# Designing a minibinder against a Streptomyces phospholipase

The target is a phospholipase from Streptomyces, or possibly one domain of it. The site consists mainly of beta strands and their adjoining loops, which a 92-residue minibinder meets with strands and helices of its own.

Target sequence: MHSHTTHPSTPGSVVLDIGETTAALIIHTAPEHEGLEIHVSPTHRPQQRTHAAVRPRHLADRTIHCVLIQPLPAGDYTVWKDDSTPHGTTTLTGGSVTEYQW

Starting binder: MLKLLRKLQKELKGLIGDKLRILYDEEDNDFAFIFRKKYLDKKTPVGRDMREFFEELEEILGVEPKSEKEIKKRNKKVFKAFKKVIKKLEKQ

This is the structural model for those sequences.
């Protein structure tokens, strides 16, 4: 059951369902960032970092580069540019997929 | 394999729209199926068909493949599940 993990996606992982109080985050990047690990944390707990790598992902009609992180508790998150520099913030709503442009 | 996956995804999108998002990482052989639970309404034929598809996928993808041969077999089962749900939805 790959969809039960609270960690960043692993090879072979599947996001089958977003719970009512949890969310998924998709962080879009340019192709040159493939392999980059992007970290996020709840804004009120900046040391509680979760990360995943940028991967090429094929949709029906195109290929995108993104980080997919799920499940995450709903709330306000900081997307980090590096260990100490915020890139920006976003709000994750339970039961939703939030998209963020890196 | 990517050509077949894109064909099946386009057919499914034509039947249910953007309610299900499918992301495929070819290099890692990683499928992500992103959907909202509210679209699995047991009261509708489409909702029941999608629930059956989801349940079948959970069984297929809940087994971690340990070799390239096992990955190919798993992916074949995923494609078969796509074809099955598309056929059921076309009857609606």
């Amino acid at each position: 059951m790959h969809s039960h993990t609270t960690h960043p996606s692993t090879p072979g992982s599947v996001v089958l369902d977003i719970g009512e109080t949890t969310a998924a985050l998709i962080i879009h990047t340019a192709p040159e960032h493939e392999g980059l690990e992007i970290h996020v944390s709840p804004t009120h707990r900046p040391q509680q970092r979760t990360h995943a790598a940028v991967r090429p992902r094929h949709l029906a009609d195109r290929t995108i580069h993104c980080v997919l992180i799920q499940p995450l508790p709903a709330g306000d998150y900081t997307v980090w540019k590096d260990d100490s520099t915020p890139h920006g913030t976003t709000t994750l709503t339970g039961g939703s997929v939030t998209e963020y442009q890196w | 394999m990517l050509k077949l996956l894109r064909k099946l995804q386009k057919e499914l999108k034509g039947l249910i729209g953007d309610k299900l998002r499918i992301l495929y990482d070819e290099e890692d052989n990683d499928f992500a199926f992103i959907f909202r639970k509210k679209y699995l309404d047991k009261k509708t034929p489409v909702g029941r068909d999608m629930r059956e598809f989801f349940e079948e996928l959970e069984e297929i993808l809940g087994v971690e493949p340990k070799s390239e041969k096992e990955i190919k077999k798993r992916n074949k089962k995923v494609f078969k599940a796509f074809k099955k749900v598309i056929k059921k939805l076309e009857k609606q």

All structures and outcomes here are computed, and none has been measured in the lab. Each variant changes the binder and is compared with the reference, meaning the best design so far. Changes carry forward only when a variant becomes the reference.

1. What does Leu23Ile + Asp25Pro do to the binder's first strand? Leu23 rests against target Arg57 and Leu59, while Asp25 forms a salt bridge with target Arg55. Prediction: The variant ranks far lower and has no reliable placement. Proline lacks a backbone NH and may disrupt the strand, though either change could be responsible.

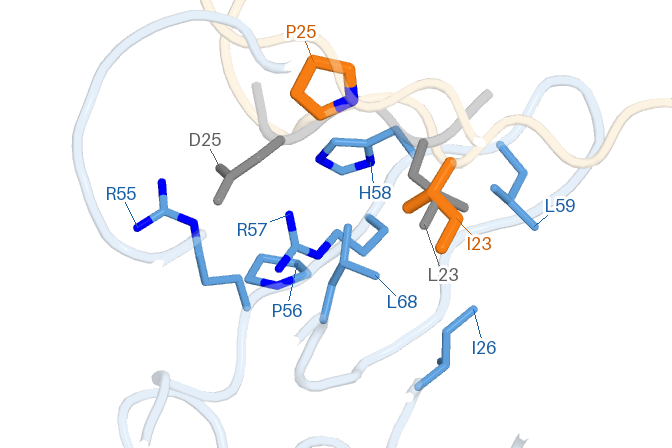
Leu23Ile + Asp25Pro near target Arg55, Arg57 and Leu59, with old side chains gray, new ones orange and target residues blue. These views use one predicted model apiece and draw its polar contacts as dashes; the text goes by what most predictions agree on, which may be fewer bonds.

2. How does Arg21Tyr + Glu58Val fare? Binder Arg21 pairs with target Glu99, and binder Glu58 has no steady partner on the target. Prediction: It ranks far higher and becomes the reference. The tyrosine hydrogen-bonds to target Glu99 and lies against Ile26 and Val97, while the valine meets target Val15. Binder Arg74 also gains a hydrogen bond to target Ser13. Both changes plausibly bury nonpolar surface.

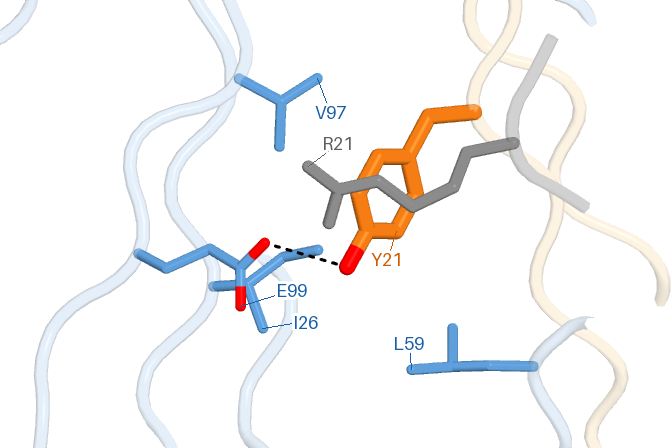
Arg21Tyr beside target Ile26, Val97 and Glu99.

3. What about Glu27Ile + Asp28Tyr? Both original loop residues form salt bridges with target Arg55, although the glutamate also sits near the like charge of target Glu34. Prediction: The pair is expected to hurt badly. The binder's position becomes uncertain, perhaps because the arginine loses two acidic partners.

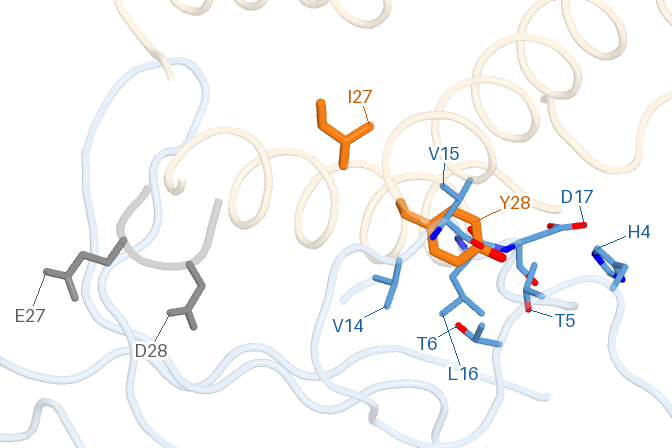
Glu27Ile + Asp28Tyr overlaid on the reference pose, with target His4 to Thr6 and Val14 to Asp17.

4. Where does Arg6Thr + Phe35Met land? From the first helix, Arg6 hydrogen-bonds to target Leu59, Arg62 and Thr63. On the second strand, Phe35 touches target Val15 and Asp17 and makes backbone bonds with Leu16 and Ile18. Prediction: It ranks much lower. Methionine keeps those backbone bonds, but threonine only grazes target Ala60 and Asp61, and is probably too short to replace arginine's bonds.

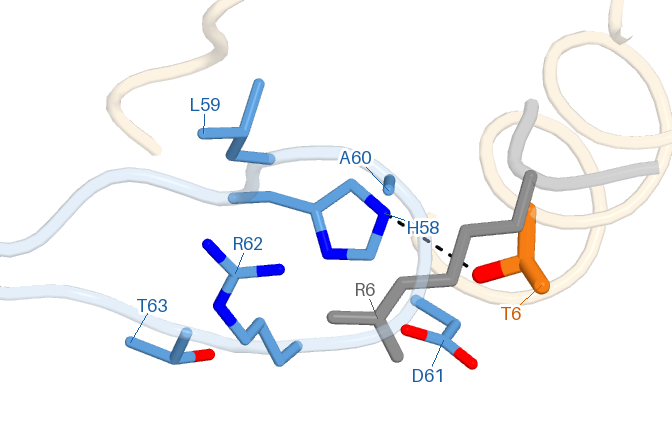
Arg6Thr beside target His58 through Thr63.

5. What follows from Ala32Trp + Ile34Val in the second strand? Ala32 brushes target Val14 and Leu68, and Ile34 sits against target Ile18, Ala24 and Val97. Prediction: The design falls far down the ranking. Tryptophan reaches target Val14, Leu68 and Gln70, but valine loses target Ala24, and binder Leu23 leaves target Ile26. The redistributed bulk may spoil the fit.

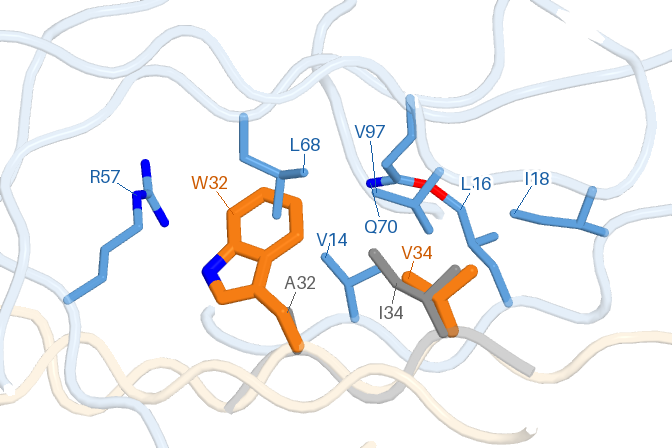
Ala32Trp + Ile34Val among target Val14, Ile18, Leu68 and Val97.

6. Does Asp30Glu matter? At the start of the second strand, Asp30 touches target Gly12 and hydrogen-bonds to the backbone of Ser13. Prediction: Here it is expected to hurt greatly, leaving no dependable pose. The charge is unchanged, so the extra length may fit poorly in this particular reference.

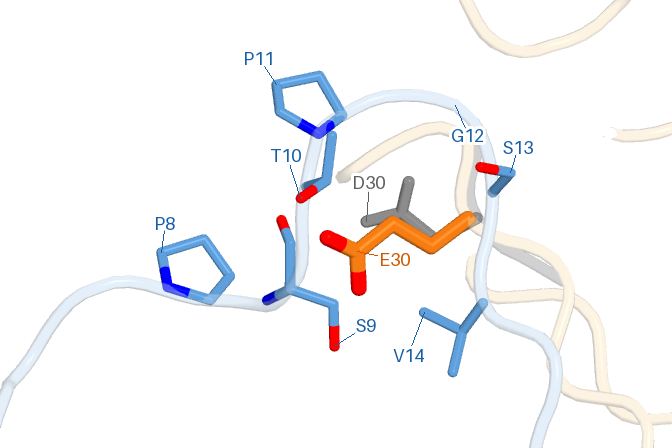
Asp30Glu near target Pro11, Gly12 and Ser13.

7. What does Lys37Arg do? This loop lysine makes only glancing contact with target Ile18. Prediction: The variant ranks higher and is the new reference. Arginine forms a salt bridge with target Asp17, bonds to the backbones of Asp17 and Ile18, and touches Gly19. Its broad guanidinium group probably helps secure the strand's end, although binder Arg6 loses its bond to target Thr63.

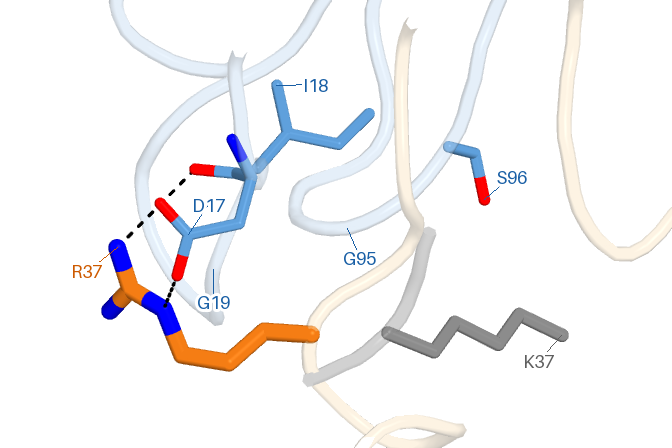
Lys37Arg beside target Asp17, Ile18 and Gly19.

8. How does Asp25Lys + Phe54Tyr compare? Asp25 pairs with target Arg55, while Phe54, in the second helix, covers target Val15, Leu16 and Asp17. Prediction: The ranking is about level, and the reference stays. Lysine lies along target Arg55 and Arg57, close to the latter's positive charge. New hydrogen bonds from binder Arg6 may offset the poorer charge match.

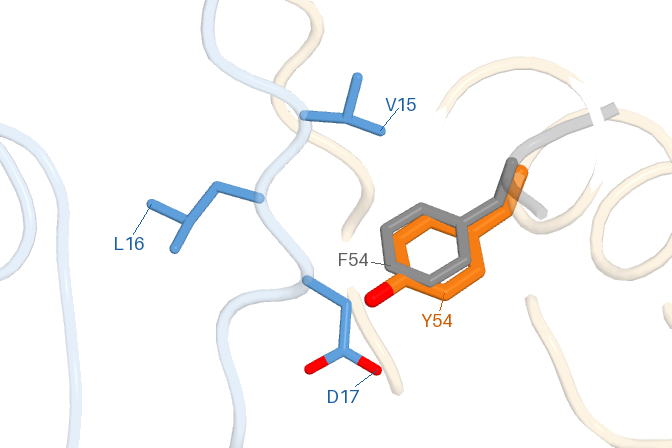
Phe54Tyr with target Val15, Leu16 and Asp17.

9. What happens with Phe33Trp? The backbone of Phe33 pairs with target Val14 and Leu16. Prediction: It ranks far lower, with no trustworthy docking. The larger ring may crowd the paired strands, though the backbone contacts alone do not explain the result.

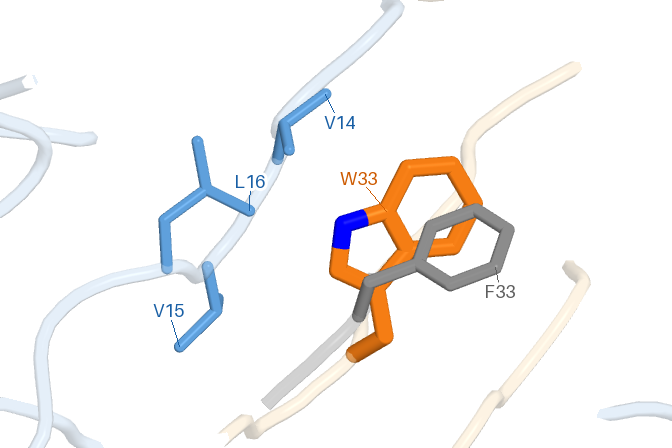
Phe33Trp alongside target Val14, Val15 and Leu16.

10. And Phe33Met + Phe54Leu? Phe33 makes those same backbone bonds, and Phe54 lies over target Val15 to Asp17. Prediction: Together they are expected to hurt considerably. Methionine preserves the pairing and touches target Val15, but leucine scarcely reaches that valine, and binder Arg37 loses its bonds to the target backbone. Removing both rings may loosen this region.

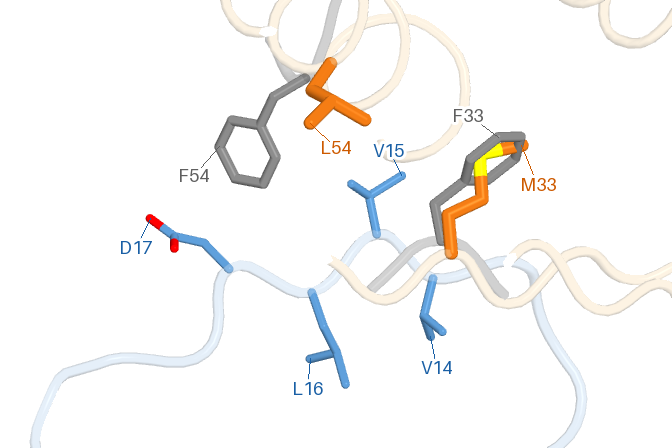
Phe33Met + Phe54Leu along target Val14 through Asp17.

11. What comes of Tyr24Phe + Ile34Val? Binder Tyr24 leans on target His58 and shares a backbone bond with it, while Ile34 contacts target Ile18, Ala24 and Leu68. Prediction: This variant ranks much lower. Phenylalanine keeps the tyrosine's contacts, whereas valine touches target Ile18 and Val97. Valine may underfill the patch, but the lost hydroxyl could also matter.

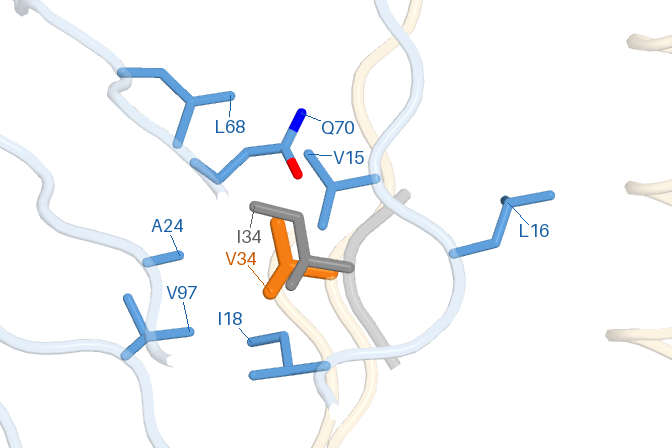
Ile34Val among target Ile18, Ala24, Leu68 and Val97.

12. How do the helices take Leu2Lys + Arg6Lys + Leu57Ile? The original residues touch target His58, Asp61 and Val15, respectively. Prediction: The trio ranks far lower, and the binder cannot be placed with confidence. Altered helix packing is one possibility, but no single change can be blamed.

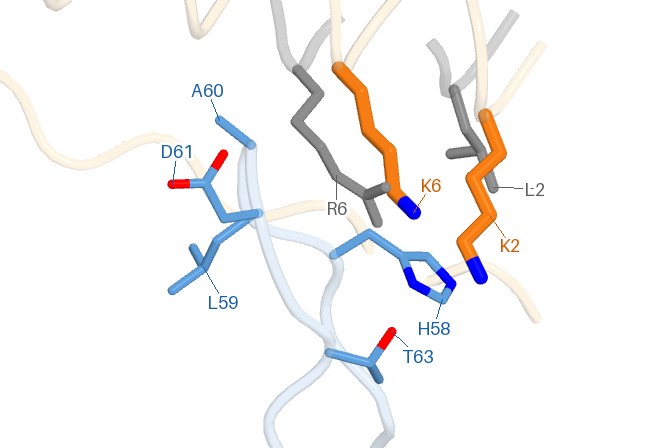
Leu2Lys + Arg6Lys near target His58, Ala60 and Asp61.

13. What is the effect of Asp25Asn + Asp30Glu + Val58Glu? The original residues meet target Arg55, Gly12 and Val15, respectively. Prediction: The combination is expected to hurt. Asparagine trades the salt bridge for a bond to the backbone of target Pro56, while both glutamates keep their predecessors' partners. Losing a charge pair and setting an acid against valine are plausible costs.

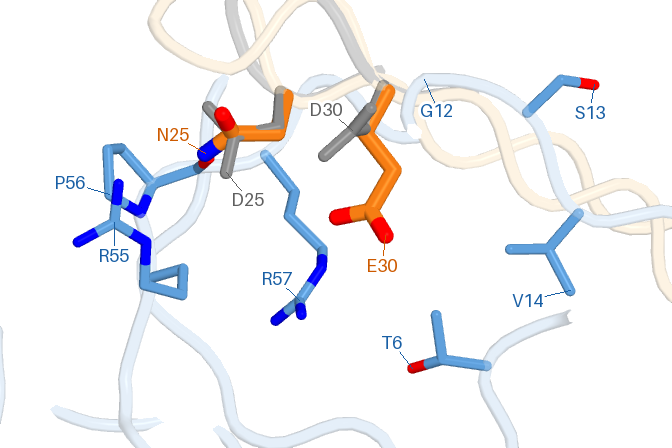
Asp25Asn + Asp30Glu with target Gly12, Arg55 and Pro56.

14. Where does Leu23Met + Phe35Val rank? Leu23 touches target Ile26 and Arg57, and Phe35 runs along target Val15 to Ile18. Prediction: Far lower, with no convincing bound arrangement. Flexible methionine and small valine may fail to reproduce the packing of the two strands.

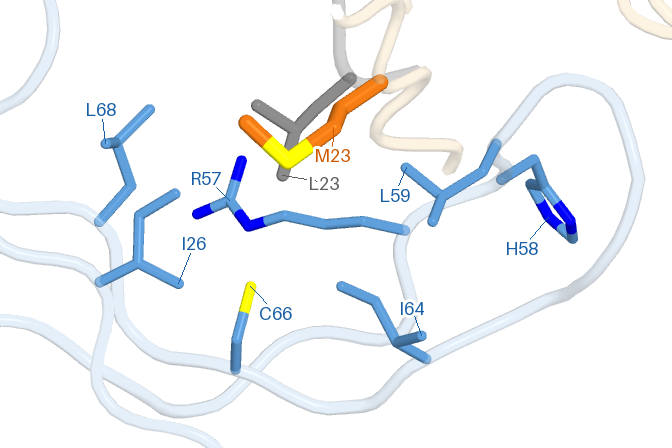
Leu23Met near target Ile26, Arg57 and Leu59.

15. What about Ile34Leu + Leu57Phe? Ile34 nestles against target Ile18, Ala24 and Leu68, and binder Leu57 against target Val15. Prediction: These changes are expected to hurt severely, and the pose is unresolved. Both positions stay hydrophobic, which suggests that shape matters at one or both.

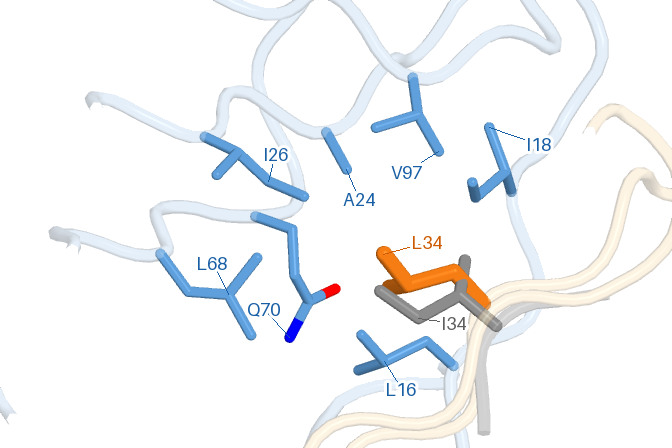
Ile34Leu among target Ile18, Ala24 and Leu68.

16. How does Asp25Glu + Asp30Glu + Glu64Asn fare? Asp25 pairs with target Arg55, Asp30 touches target Gly12, and Glu64, in a binder loop, skims target Pro11 and Gly12. Prediction: It ranks higher and takes over as the reference. Binder Glu25 lies along target Arg55 and Arg57, where a longer acid may fit better. Glu30 still touches target Gly12, Asn64 grazes it, and binder Arg6 gains bonds to target His58, Leu59 and Thr63. Asp30Glu ranked far lower alone, so its effect seems to depend on context.

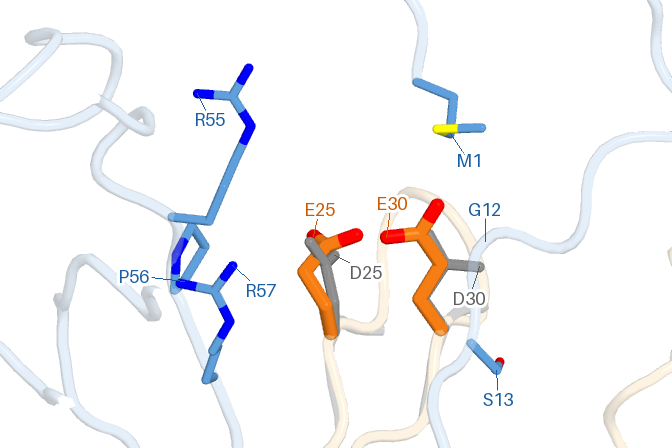
Asp25Glu + Asp30Glu with target Gly12, Arg55 and Arg57.

17. What does Tyr24Glu do? The tyrosine meets target His58 through both packing and a backbone bond. Prediction: The design ranks much lower and lacks a credible pose. Phenylalanine preserved those contacts earlier, so an aromatic ring may help hold this strand in place.

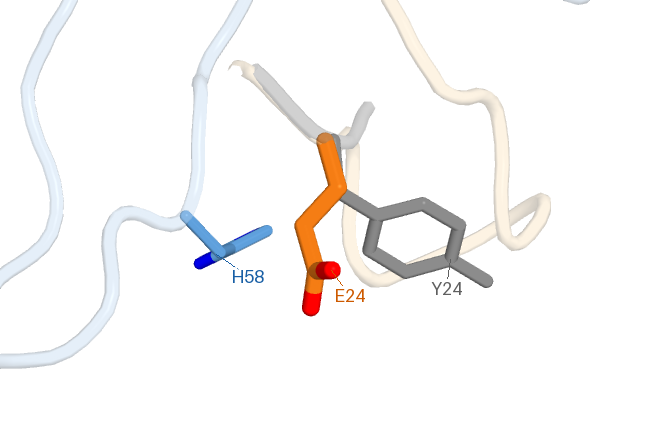
Tyr24Glu next to target His58.

18. What happens with Gln9Met + Phe54Lys? Gln9, in the first helix, touches target Ala60, and Phe54 covers target Val15 to Asp17. Prediction: The pair is expected to help and joins the reference. Methionine spans target Leu59 and Ala60, while lysine forms a salt bridge with target Asp17. Binder Arg36 and Leu40 also gain contacts, though Tyr21 loses target Ile26 and Glu99. The nonpolar packing, the charge pair or both could account for the gain.

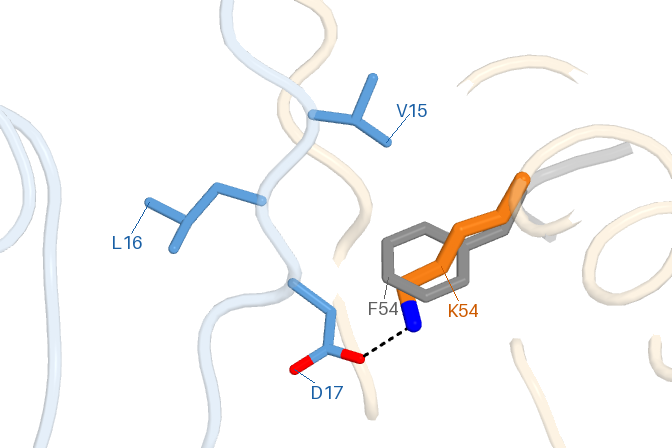
Phe54Lys beside target Val15, Leu16 and Asp17.

19. How does the second strand respond to Glu30Trp + Phe31Gly + Phe35Tyr? Glu30 hydrogen-bonds to target Gly12, Phe31 to target Ser13 and Val14, and Phe35 to target Leu16 and Ile18, both phenylalanines using their backbones. Prediction: The variant ranks far lower, and its placement is unreliable. Glycine may destabilize the strand, or the larger side chains may crowd it.

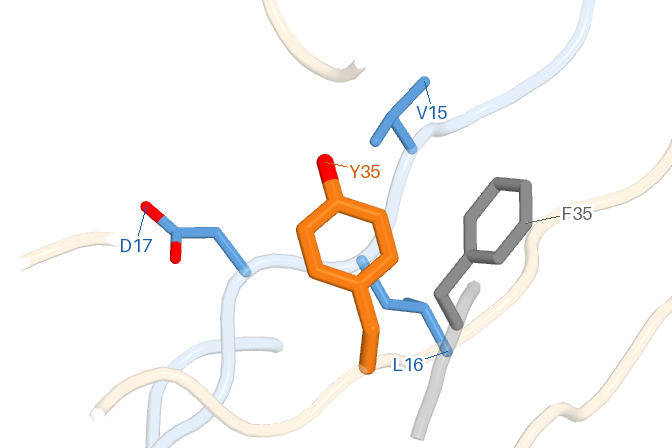
Phe35Tyr near target Val15, Leu16 and Asp17.

The best design overall is variant 18, which ranks far higher than the start and has a confidently predicted interface. It carries Gln9Met + Arg21Tyr + Asp25Glu + Asp30Glu + Lys37Arg + Phe54Lys + Glu58Val + Glu64Asn.

Final binder: MLKLLRKLMKELKGLIGDKLYILYEEEDNEFAFIFRRKYLDKKTPVGRDMREFKEELVEILGVNPKSEKEIKKRNKKVFKAFKKVIKKLEKQ

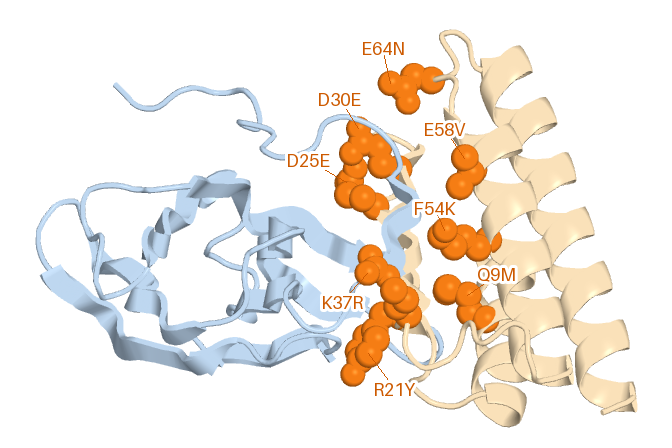
The final complex, with the target pale blue, the binder pale orange and side chains that differ from the start as orange spheres.

So what does this target want? The predictions favor strand pairing along two edges: binder Phe31, Phe33, Phe35 and Arg37 with target Val14, Leu16 and Ile18, and binder Tyr24 with target His58. They also favor closely fitted nonpolar packing, with binder Ile34 on target Ile18 and Ala24, Tyr21 on target Val97, Met9 and Leu23 on target Leu59, and Leu57 and Val58 on target Val15.

Around that core, the favored designs set acids at binder positions 25 and 27 against target Arg55, and bases at 37 and 54 against target Asp17. Binder Arg6 supplies long-reaching hydrogen bonds to target His58 through Thr63.

The predictions argue most directly against glutamate at binder position 24 and tryptophan at 33. Combined changes also warn, less specifically, against putting proline or glycine in the strands, stripping the loop's acids, or replacing binder Arg6, Ile34 or Phe35.